Biochemist: The target is a 3CxxC-type domain-containing protein from Monopterus albus: LNVWCPKLWQEIFDELLYNELDYEDQWTLHFDYNLTNEVTKEKRKTGWKVHSHCARGGFQCNTCSRRWSSVKVTVLFHYRLKKDQGTVIMRPFGQSCHRCSNEYNNKYYRPGFFEVEVKRALLRLFAKIRKNCYGEQDDYDDKSEVRNKVLTKPHEAGLCEACQLGICCKDVE

The starting nanobody, numbered sequentially along its chain, is: EVQLVESGGGVVQPGGSLRLSCVASRINIRRNDMAWYRQTPGNQRDWLATIDFAGDTYYADSVKGRFTVSRDNAKNTVYLQMNSLRPEDTALYYCRDVVYSYWGQGTLVTVSS

Folding the sequences together gives this model.
Amino acid sequence: LNVWCPKLWQEIFDELLYNELDYEDQWTLHFDYNLTNEVTKEKRKTGWKVHSHCARGGFQCNTCSRRWSSVKVTVLFHYRLKKDQGTVIMRPFGQSCHRCSNEYNNKYYRPGFFEVEVKRALLRLFAKIRKNCYGEQDDYDDKSEVRNKVLTKPHEAGLCEACQLGICCKDVE
Amino acid sequence: EVQLVESGGGVVQPGGSLRLSCVASRINIRRNDMAWYRQTPGNQRDWLATIDFAGDTYYADSVKGRFTVSRDNAKNTVYLQMNSLRPEDTALYYCRDVVYSYWGQGTLVTVSS
Repeated sequence: LNVWCPKLWQEIFDELLYNELDYEDQWTLHFDYNLTNEVTKEKRKTGWKVHSHCARGGFQCNTCSRRWSSVKVTVLFHYRLKKDQGTVIMRPFGQSCHRCSNEYNNKYYRPGFFEVEVKRALLRLFAKIRKNCYGEQDDYDDKSEVRNKVLTKPHEAGLCEACQLGICCKDVE
Repeated sequence: EVQLVESGGGVVQPGGSLRLSCVASRINIRRNDMAWYRQTPGNQRDWLATIDFAGDTYYADSVKGRFTVSRDNAKNTVYLQMNSLRPEDTALYYCRDVVYSYWGQGTLVTVSS
């Protein structure tokens, strides 16, 4: 839960492709830890789309072993279908430890996720893919997912990588 | 580890031509979009051209008609043919793998009399 695990994302991505995206096109998942929500001139010309997802994630500091969770963890996706190739590039955004962080050592830890959170994120991405790449109708705006409420501390933008870059999921429609 | 190595830069007179090469190692570019950028000191890198995995090409307005991007997947190589060069084309030219976001070290092109 509290450790970044790209293998989990890859495994669930592959599972969901088999069960949920019944097209002959080949889809792959990649990670780019410098991804932003702005589409460069290059990507605009070549057909890339952006999807931002807000998820619950957990963190652990390597220095003081403090653990914390957040319901506002940003996961960013760039995706494109061209001919028979679908490509997804993703970035999870991190948070700093409030105990250890200072102006000289502001390390962002990458979030860990439960399988259910990974599955929810990828299912929503797949709905966007079906809509925007394959032309299927989707009423996701009218649906809600029930989550257990978790009391967390107020969001500290100075510790949030996504907020420092202006792409925090709370600030994105 | 993964390397993109640009070559073919040099000094050329206005109106001349150069062909840049970008050789990739430790990745197979066959299924990836490959792009060319350039940079002058103190400025951001400017996108010039992209060739996607399917062979379709895209160009910035500033170079359309003068520059041609191509690829040779058997050699794991991307090319930029630059014609009708102008002094404002003087820059450090970079190759990029768009999917993995790798950059080369660049090759210098100088257009001067």

Structural biologist: All the structures and binding outcomes here are computed, not measured.

Biochemist: What does p.Tyr58Phe + p.Val98Ile do to the nanobody?

Structural biologist: Tyr58 in CDR2 lies against target Lys45 and Thr46 and hydrogen-bonds to Lys82, while Val98 in CDR3 touches target Glu42. The design is predicted to bind more weakly, with no reliable placement on the target. The missing hydroxyl or the added bulk could be responsible.

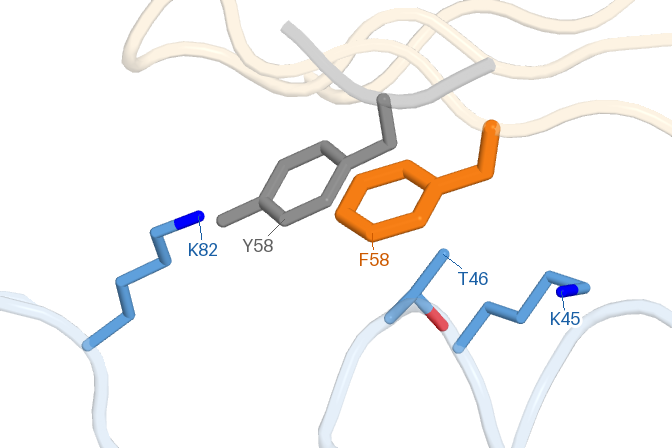
Close-up of p.Tyr58Phe near target Lys45, Thr46 and Lys82, with the old side chain gray, the new one orange and target residues blue. Here and below, any dashes link polar atoms that lie close in one sampled model; only those that persist from model to model count as bonds in the text.

Biochemist: Back on the starting sequence, what about p.Ala35Ser?

Structural biologist: Ala35 in CDR1 only grazes target Glu42. Predicted binding is improved, making this the running best. Ser35 hydrogen-bonds to Glu42, as does the binder's Thr50, and Val99 reaches target Thr87. A small hydroxyl probably satisfies the carboxylate without crowding it.

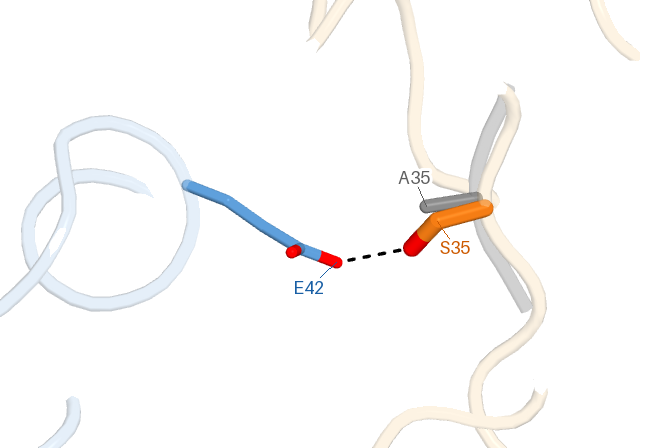
The p.Ala35Ser mutation beside target Glu42.

Biochemist: And p.Arg31Leu + p.Ala54Leu on top of that?

Structural biologist: In the running best, Arg31 in CDR1 forms a salt bridge with target Asp84 and hydrogen-bonds to Gln85. Ala54 in CDR2 touches target Lys83. The calculation strongly disfavors the pair and finds no dependable binding arrangement. Greasy leucines may suit this charged loop poorly, though their effects are inseparable here.

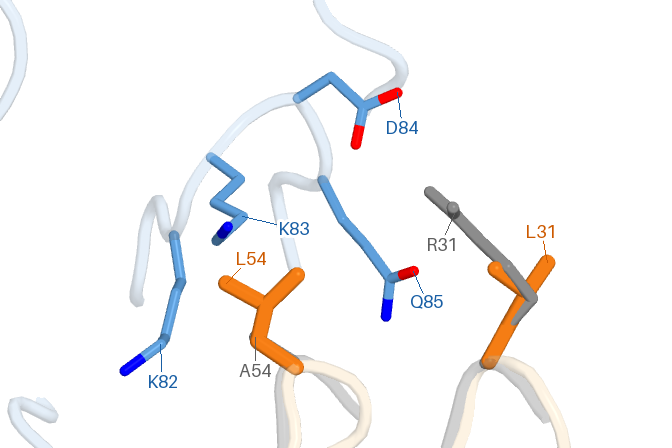
The p.Arg31Leu + p.Ala54Leu variant laid onto the earlier pose, with target Lys82, Lys83, Asp84 and Gln85.

Biochemist: How does p.Phe53Glu + p.Tyr59Leu fare?

Structural biologist: Both are in CDR2, where Phe53 rests against target Lys82 and Gln85, and Tyr59 brushes Lys45. Predicted binding is greatly reduced, and the placement becomes uncertain. Glutamate might seem a match for lysine, but the ring's broad contact could matter more. The leucine may also contribute.

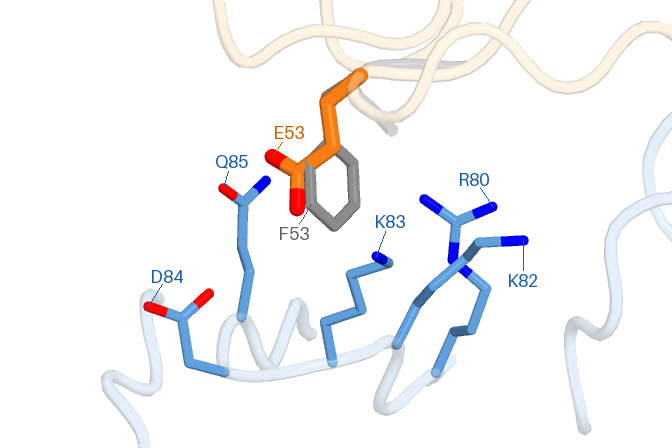
The p.Phe53Glu mutation laid onto the earlier pose, with target Arg80, Lys82, Lys83, Asp84 and Gln85.

Biochemist: What happens with p.Asn32Leu + p.Ala54Ser?

Structural biologist: The binder's Asn32 in CDR1 has no consistent target contact, and Ala54 meets target Lys83. This design is predicted to bind more tightly and becomes the running best. Leu32 still has no steady partner, Ser54 keeps the Lys83 contact, and the binder's Tyr100 gains a hydrogen bond to target His30. Serine may suit the polar surroundings, or leucine may shape CDR1, but the contacts don't settle it.

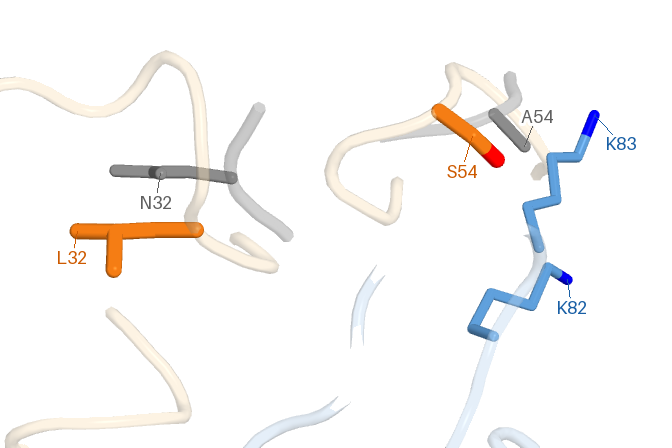
The p.Asn32Leu + p.Ala54Ser mutations with target Lys82 and Lys83.

Biochemist: What about p.Val98Phe?

Structural biologist: Val98 now sits against target Glu42 and Trp48. The mutation is expected to hurt. Phe98 keeps those neighbors and adds target Lys43, and the binder's Asp61 pairs with Lys45, but Tyr100 loses its hydrogen bond to His30. The larger ring may push CDR3 out of position.

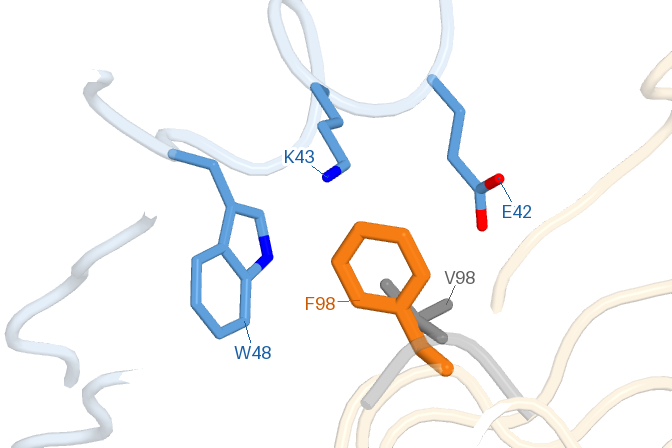
The p.Val98Phe mutation among target Glu42, Lys43 and Trp48.

Biochemist: And p.Arg96Asn?

Structural biologist: Arg96 in CDR3 makes a salt bridge with target Glu42. Its replacement is predicted to destabilize the complex. Asn96 has no lasting target contact, and framework Tyr37 no longer nestles against Glu42, although Arg31 regains its bridge to target Asp84. Asparagine presumably lacks the reach and charge that Glu42 needs.

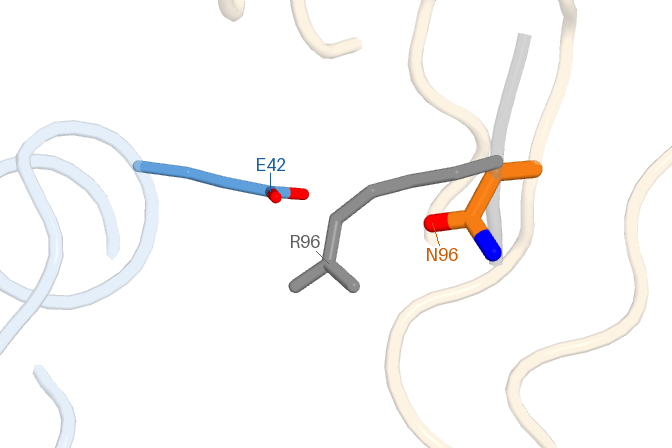
The p.Arg96Asn mutation near target Glu42.

Biochemist: What comes of p.Phe53Tyr + p.Tyr58Thr?

Structural biologist: Phe53 covers target Lys82 and Gln85, while Tyr58 spans Lys45, Thr46 and Lys82. The design is predicted to bind far more weakly, and no trustworthy complex emerges. Threonine is probably too short to span those residues, though the new hydroxyl at 53 could also interfere.

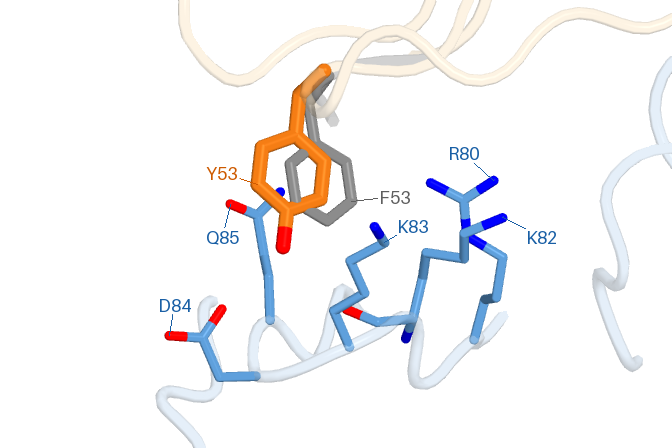
The p.Phe53Tyr mutation laid onto the earlier pose, with target Arg80, Lys82, Lys83, Asp84 and Gln85.

Biochemist: How about p.Tyr58Glu + p.Val99Leu?

Structural biologist: Tyr58 has those same partners, and Val99 in CDR3 touches target His30, Thr87 and Ile89. Predicted binding is sharply reduced. Glu58 retains only Thr46, Leu99 loses Thr87, and Tyr100's hydrogen bond disappears. New bonds from Ser54 and Asp56 to target Lys83 don't compensate. Glutamate pairs with neither of the lysines that tyrosine touched, suggesting that charge can't replace the ring, but leucine may share the cost.

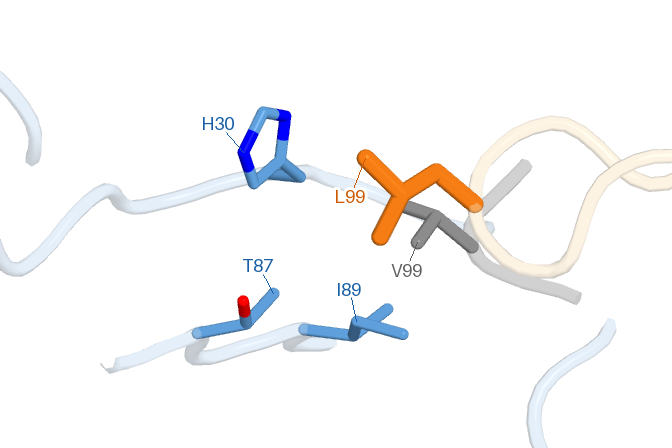
The p.Val99Leu mutation with target His30, Thr87 and Ile89.

Biochemist: And p.Tyr58Ala + p.Arg96Ala?

Structural biologist: Tyr58 links the target's Lys45 and Thr46 to Lys82, and Arg96 pairs with Glu42. Together the mutations are expected to hurt badly. Ala58 touches only Lys45, Ala96 has no steady partner, Tyr37 loses its close fit with Glu42, and Tyr100 loses its hydrogen bond. The binder's Asp61 and Tyr59 backbone engage Lys45, but apparently can't offset the missing side chains.

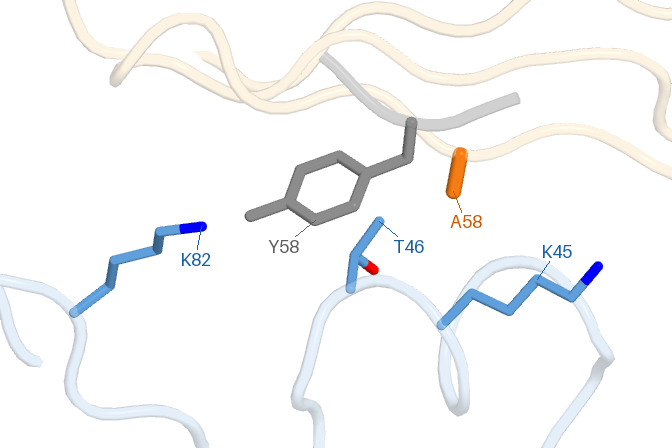
The p.Tyr58Ala mutation with target Lys45, Thr46 and Lys82.

Biochemist: What does p.Asp33Glu do?

Structural biologist: Asp33 in CDR1 forms a salt bridge with target Arg80. The mutation is predicted to destabilize the complex severely. Glu33 keeps that bridge, and Asp61 gains one to target Lys45, but the longer side chain brings its negative charge close to target Glu42. Repulsion is the likely problem.

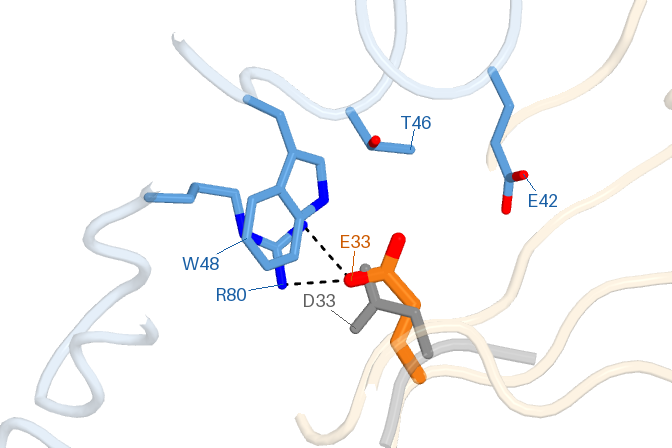
The p.Asp33Glu mutation among target Glu42, Thr46, Trp48 and Arg80.

Biochemist: What about p.Ser54Leu + p.Tyr100Gly?

Structural biologist: Ser54 touches target Lys83, and Tyr100 in CDR3 both leans on and hydrogen-bonds to target His30. The pair is heavily disfavored by the calculation. Leu54 reaches Lys82 as well as Lys83, but Gly100 has no stable contact. The salt bridges from Asp56 to Lys82 and Arg96 to Glu42 vanish, along with Thr50's contact with Thr46. Glycine may loosen CDR3, while leucine may crowd CDR2.

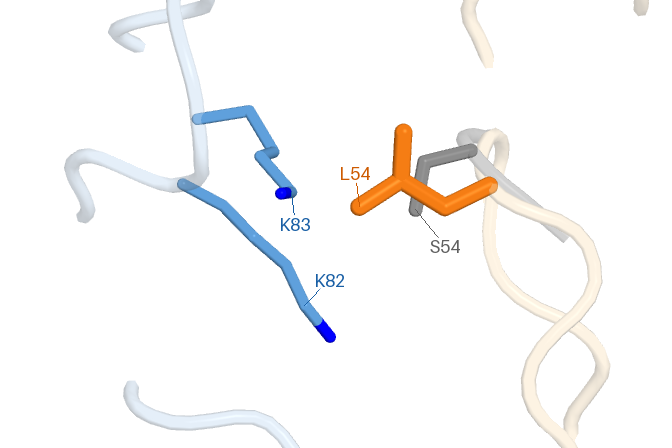
The p.Ser54Leu mutation beside target Lys82 and Lys83.

Biochemist: And p.Val99Ile?

Structural biologist: Val99 lies against target His30, Thr87 and Ile89. The mutation is expected to help, and gives a new running best. Ile99 keeps His30 and Ile89 and trades Thr87 for Trp48. It probably fills this largely hydrophobic patch better while preserving valine's branching near the backbone.

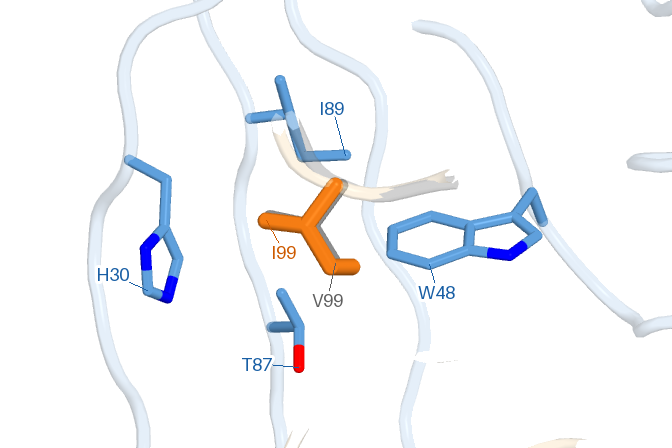
The p.Val99Ile mutation among target His30, Trp48, Thr87 and Ile89.

Biochemist: How does p.Arg31Tyr do on that background?

Structural biologist: Here Arg31 hydrogen-bonds to target Gln85. The design is predicted to bind much more weakly. Tyr31 finds no regular partner, and Tyr37 and Val98 lose their snug contacts with target Glu42, although Thr50 hydrogen-bonds to it. Replacing a flexible, charged side chain with a ring may shift how the binder sits.

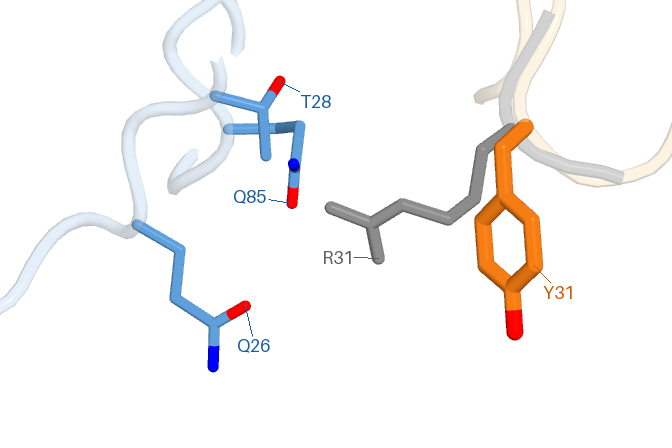
The p.Arg31Tyr mutation with target Gln26, Thr28 and Gln85.

Biochemist: What happens with p.Ser54Arg + p.Ser101His?

Structural biologist: Ser54 adjoins target Lys83, and Ser101 in CDR3 hydrogen-bonds to target Asp32. Predicted binding is drastically reduced, leaving no well-defined complex. Arginine could repel the target's lysines, and histidine could be too bulky to keep serine's bond.

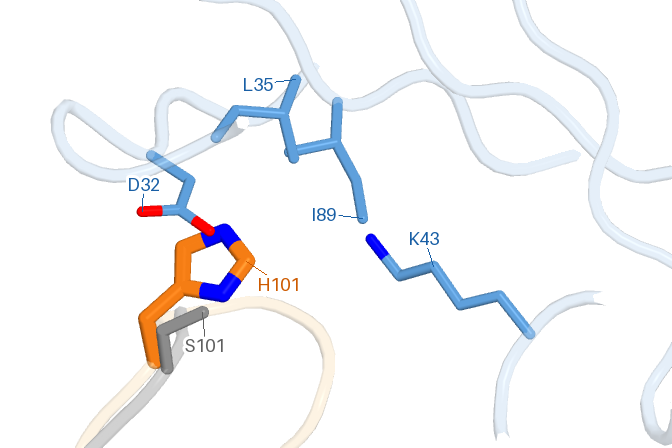
The p.Ser101His mutation laid onto the earlier pose, with target Asp32, Leu35, Lys43 and Ile89.

Biochemist: And p.Tyr100Arg + p.Ser101Arg?

Structural biologist: Tyr100 holds target His30, and Ser101 bonds to target Asp32. These mutations are predicted to destabilize the complex greatly. Neither arginine makes a persistent contact, despite the nearby aspartate. Tyr37 and Val98 also lose their fit against Glu42, and Ile99 leaves Trp48. Long, adjacent positive side chains may unsettle the whole loop.

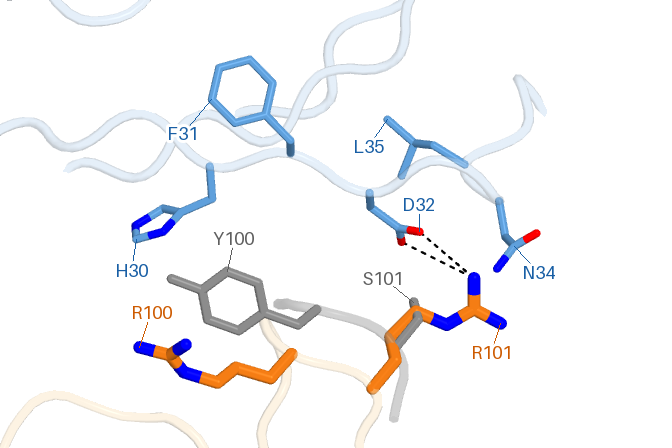
The p.Tyr100Arg + p.Ser101Arg mutations with target His30, Phe31, Asp32, Asn34 and Leu35.

Biochemist: What about p.Arg31Lys + p.Tyr59His?

Structural biologist: Arg31 bonds to target Gln85, and Tyr59 just skims target Lys45. The calculation favors this pair, so it becomes the running best. Neither new residue touches the target consistently, so the contacts don't explain the gain. The side-chain bond to Gln85 looks dispensable. Lysine does keep the positive charge that leucine and tyrosine lacked, which may matter.

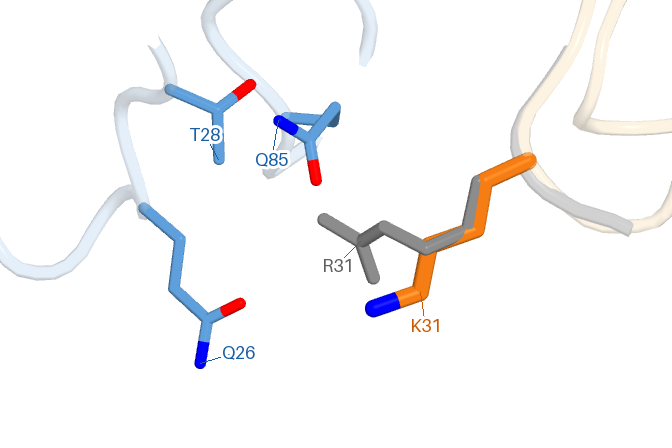
The p.Arg31Lys mutation with target Gln26, Thr28 and Gln85.

Biochemist: And p.Val98Ala?

Structural biologist: Val98 rests against target Glu42. Predicted binding is reduced, so the running best stands. Ala98 only grazes target Glu42, Lys43 and Ile89, and new contacts from Thr50 to Glu42 and Asp61 to Lys45 don't make up for it. Since phenylalanine is also disfavored, valine seems about the size this space accepts.

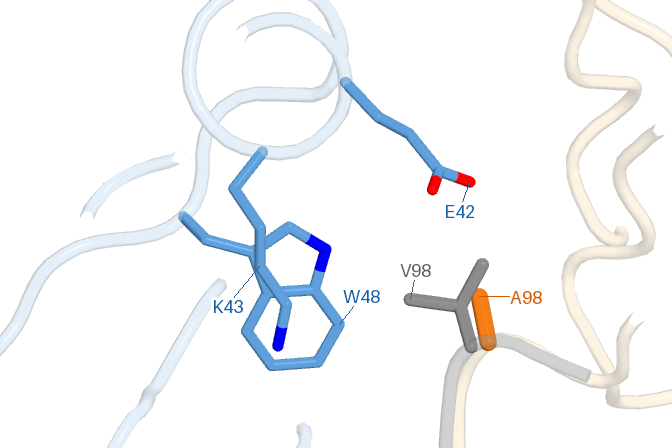
The p.Val98Ala mutation with target Glu42, Lys43 and Trp48.

Biochemist: Which design is best overall?

Structural biologist: The one carrying p.Arg31Lys + p.Asn32Leu + p.Ala35Ser + p.Ala54Ser + p.Tyr59His + p.Val99Ile. It is predicted to bind far more tightly than the starting nanobody, with a confidently modelled interface. Its sequence is: EVQLVESGGGVVQPGGSLRLSCVASRINIRKLDMSWYRQTPGNQRDWLATIDFSGDTYHADSVKGRFTVSRDNAKNTVYLQMNSLRPEDTALYYCRDVIYSYWGQGTLVTVSS

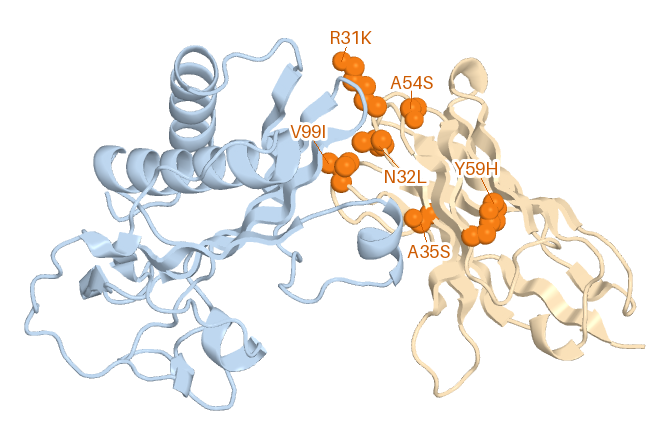
The final complex, with the target pale blue, the binder pale orange and side chains that differ from the start as orange spheres.

Biochemist: So what does this target want from a binder?

Structural biologist: The predictions favor surrounding the target's helical Glu42 with hydrogen bonds from Ser35 and Tyr37, a positive charge from Arg96, and a medium-sized valine at 98. Framework Trp47 covers the same helical stretch, and Thr50 meets target Thr46, though neither is varied here.

Along the target's basic strand, they favor a short acid at 33 for Arg80, with Asp52 and Asp56 paired to Lys82. Phe53, Tyr58 and a small residue at 54 look worth keeping, although that evidence comes entirely from paired mutations. In CDR3, they favor isoleucine at 99 for the target's His30, Trp48 and Ile89 patch, tyrosine at 100 for His30, and serine at 101 for Asp32.

The predictions argue against lengthening the acid at 33, removing the charge at 96, putting a ring or an alanine at 98, or placing tyrosine at 31. Bulky replacements at 54 and 101 appear only in disfavored pairs. Throughout, an opposite charge nearby seems to be no substitute for a side chain that fits.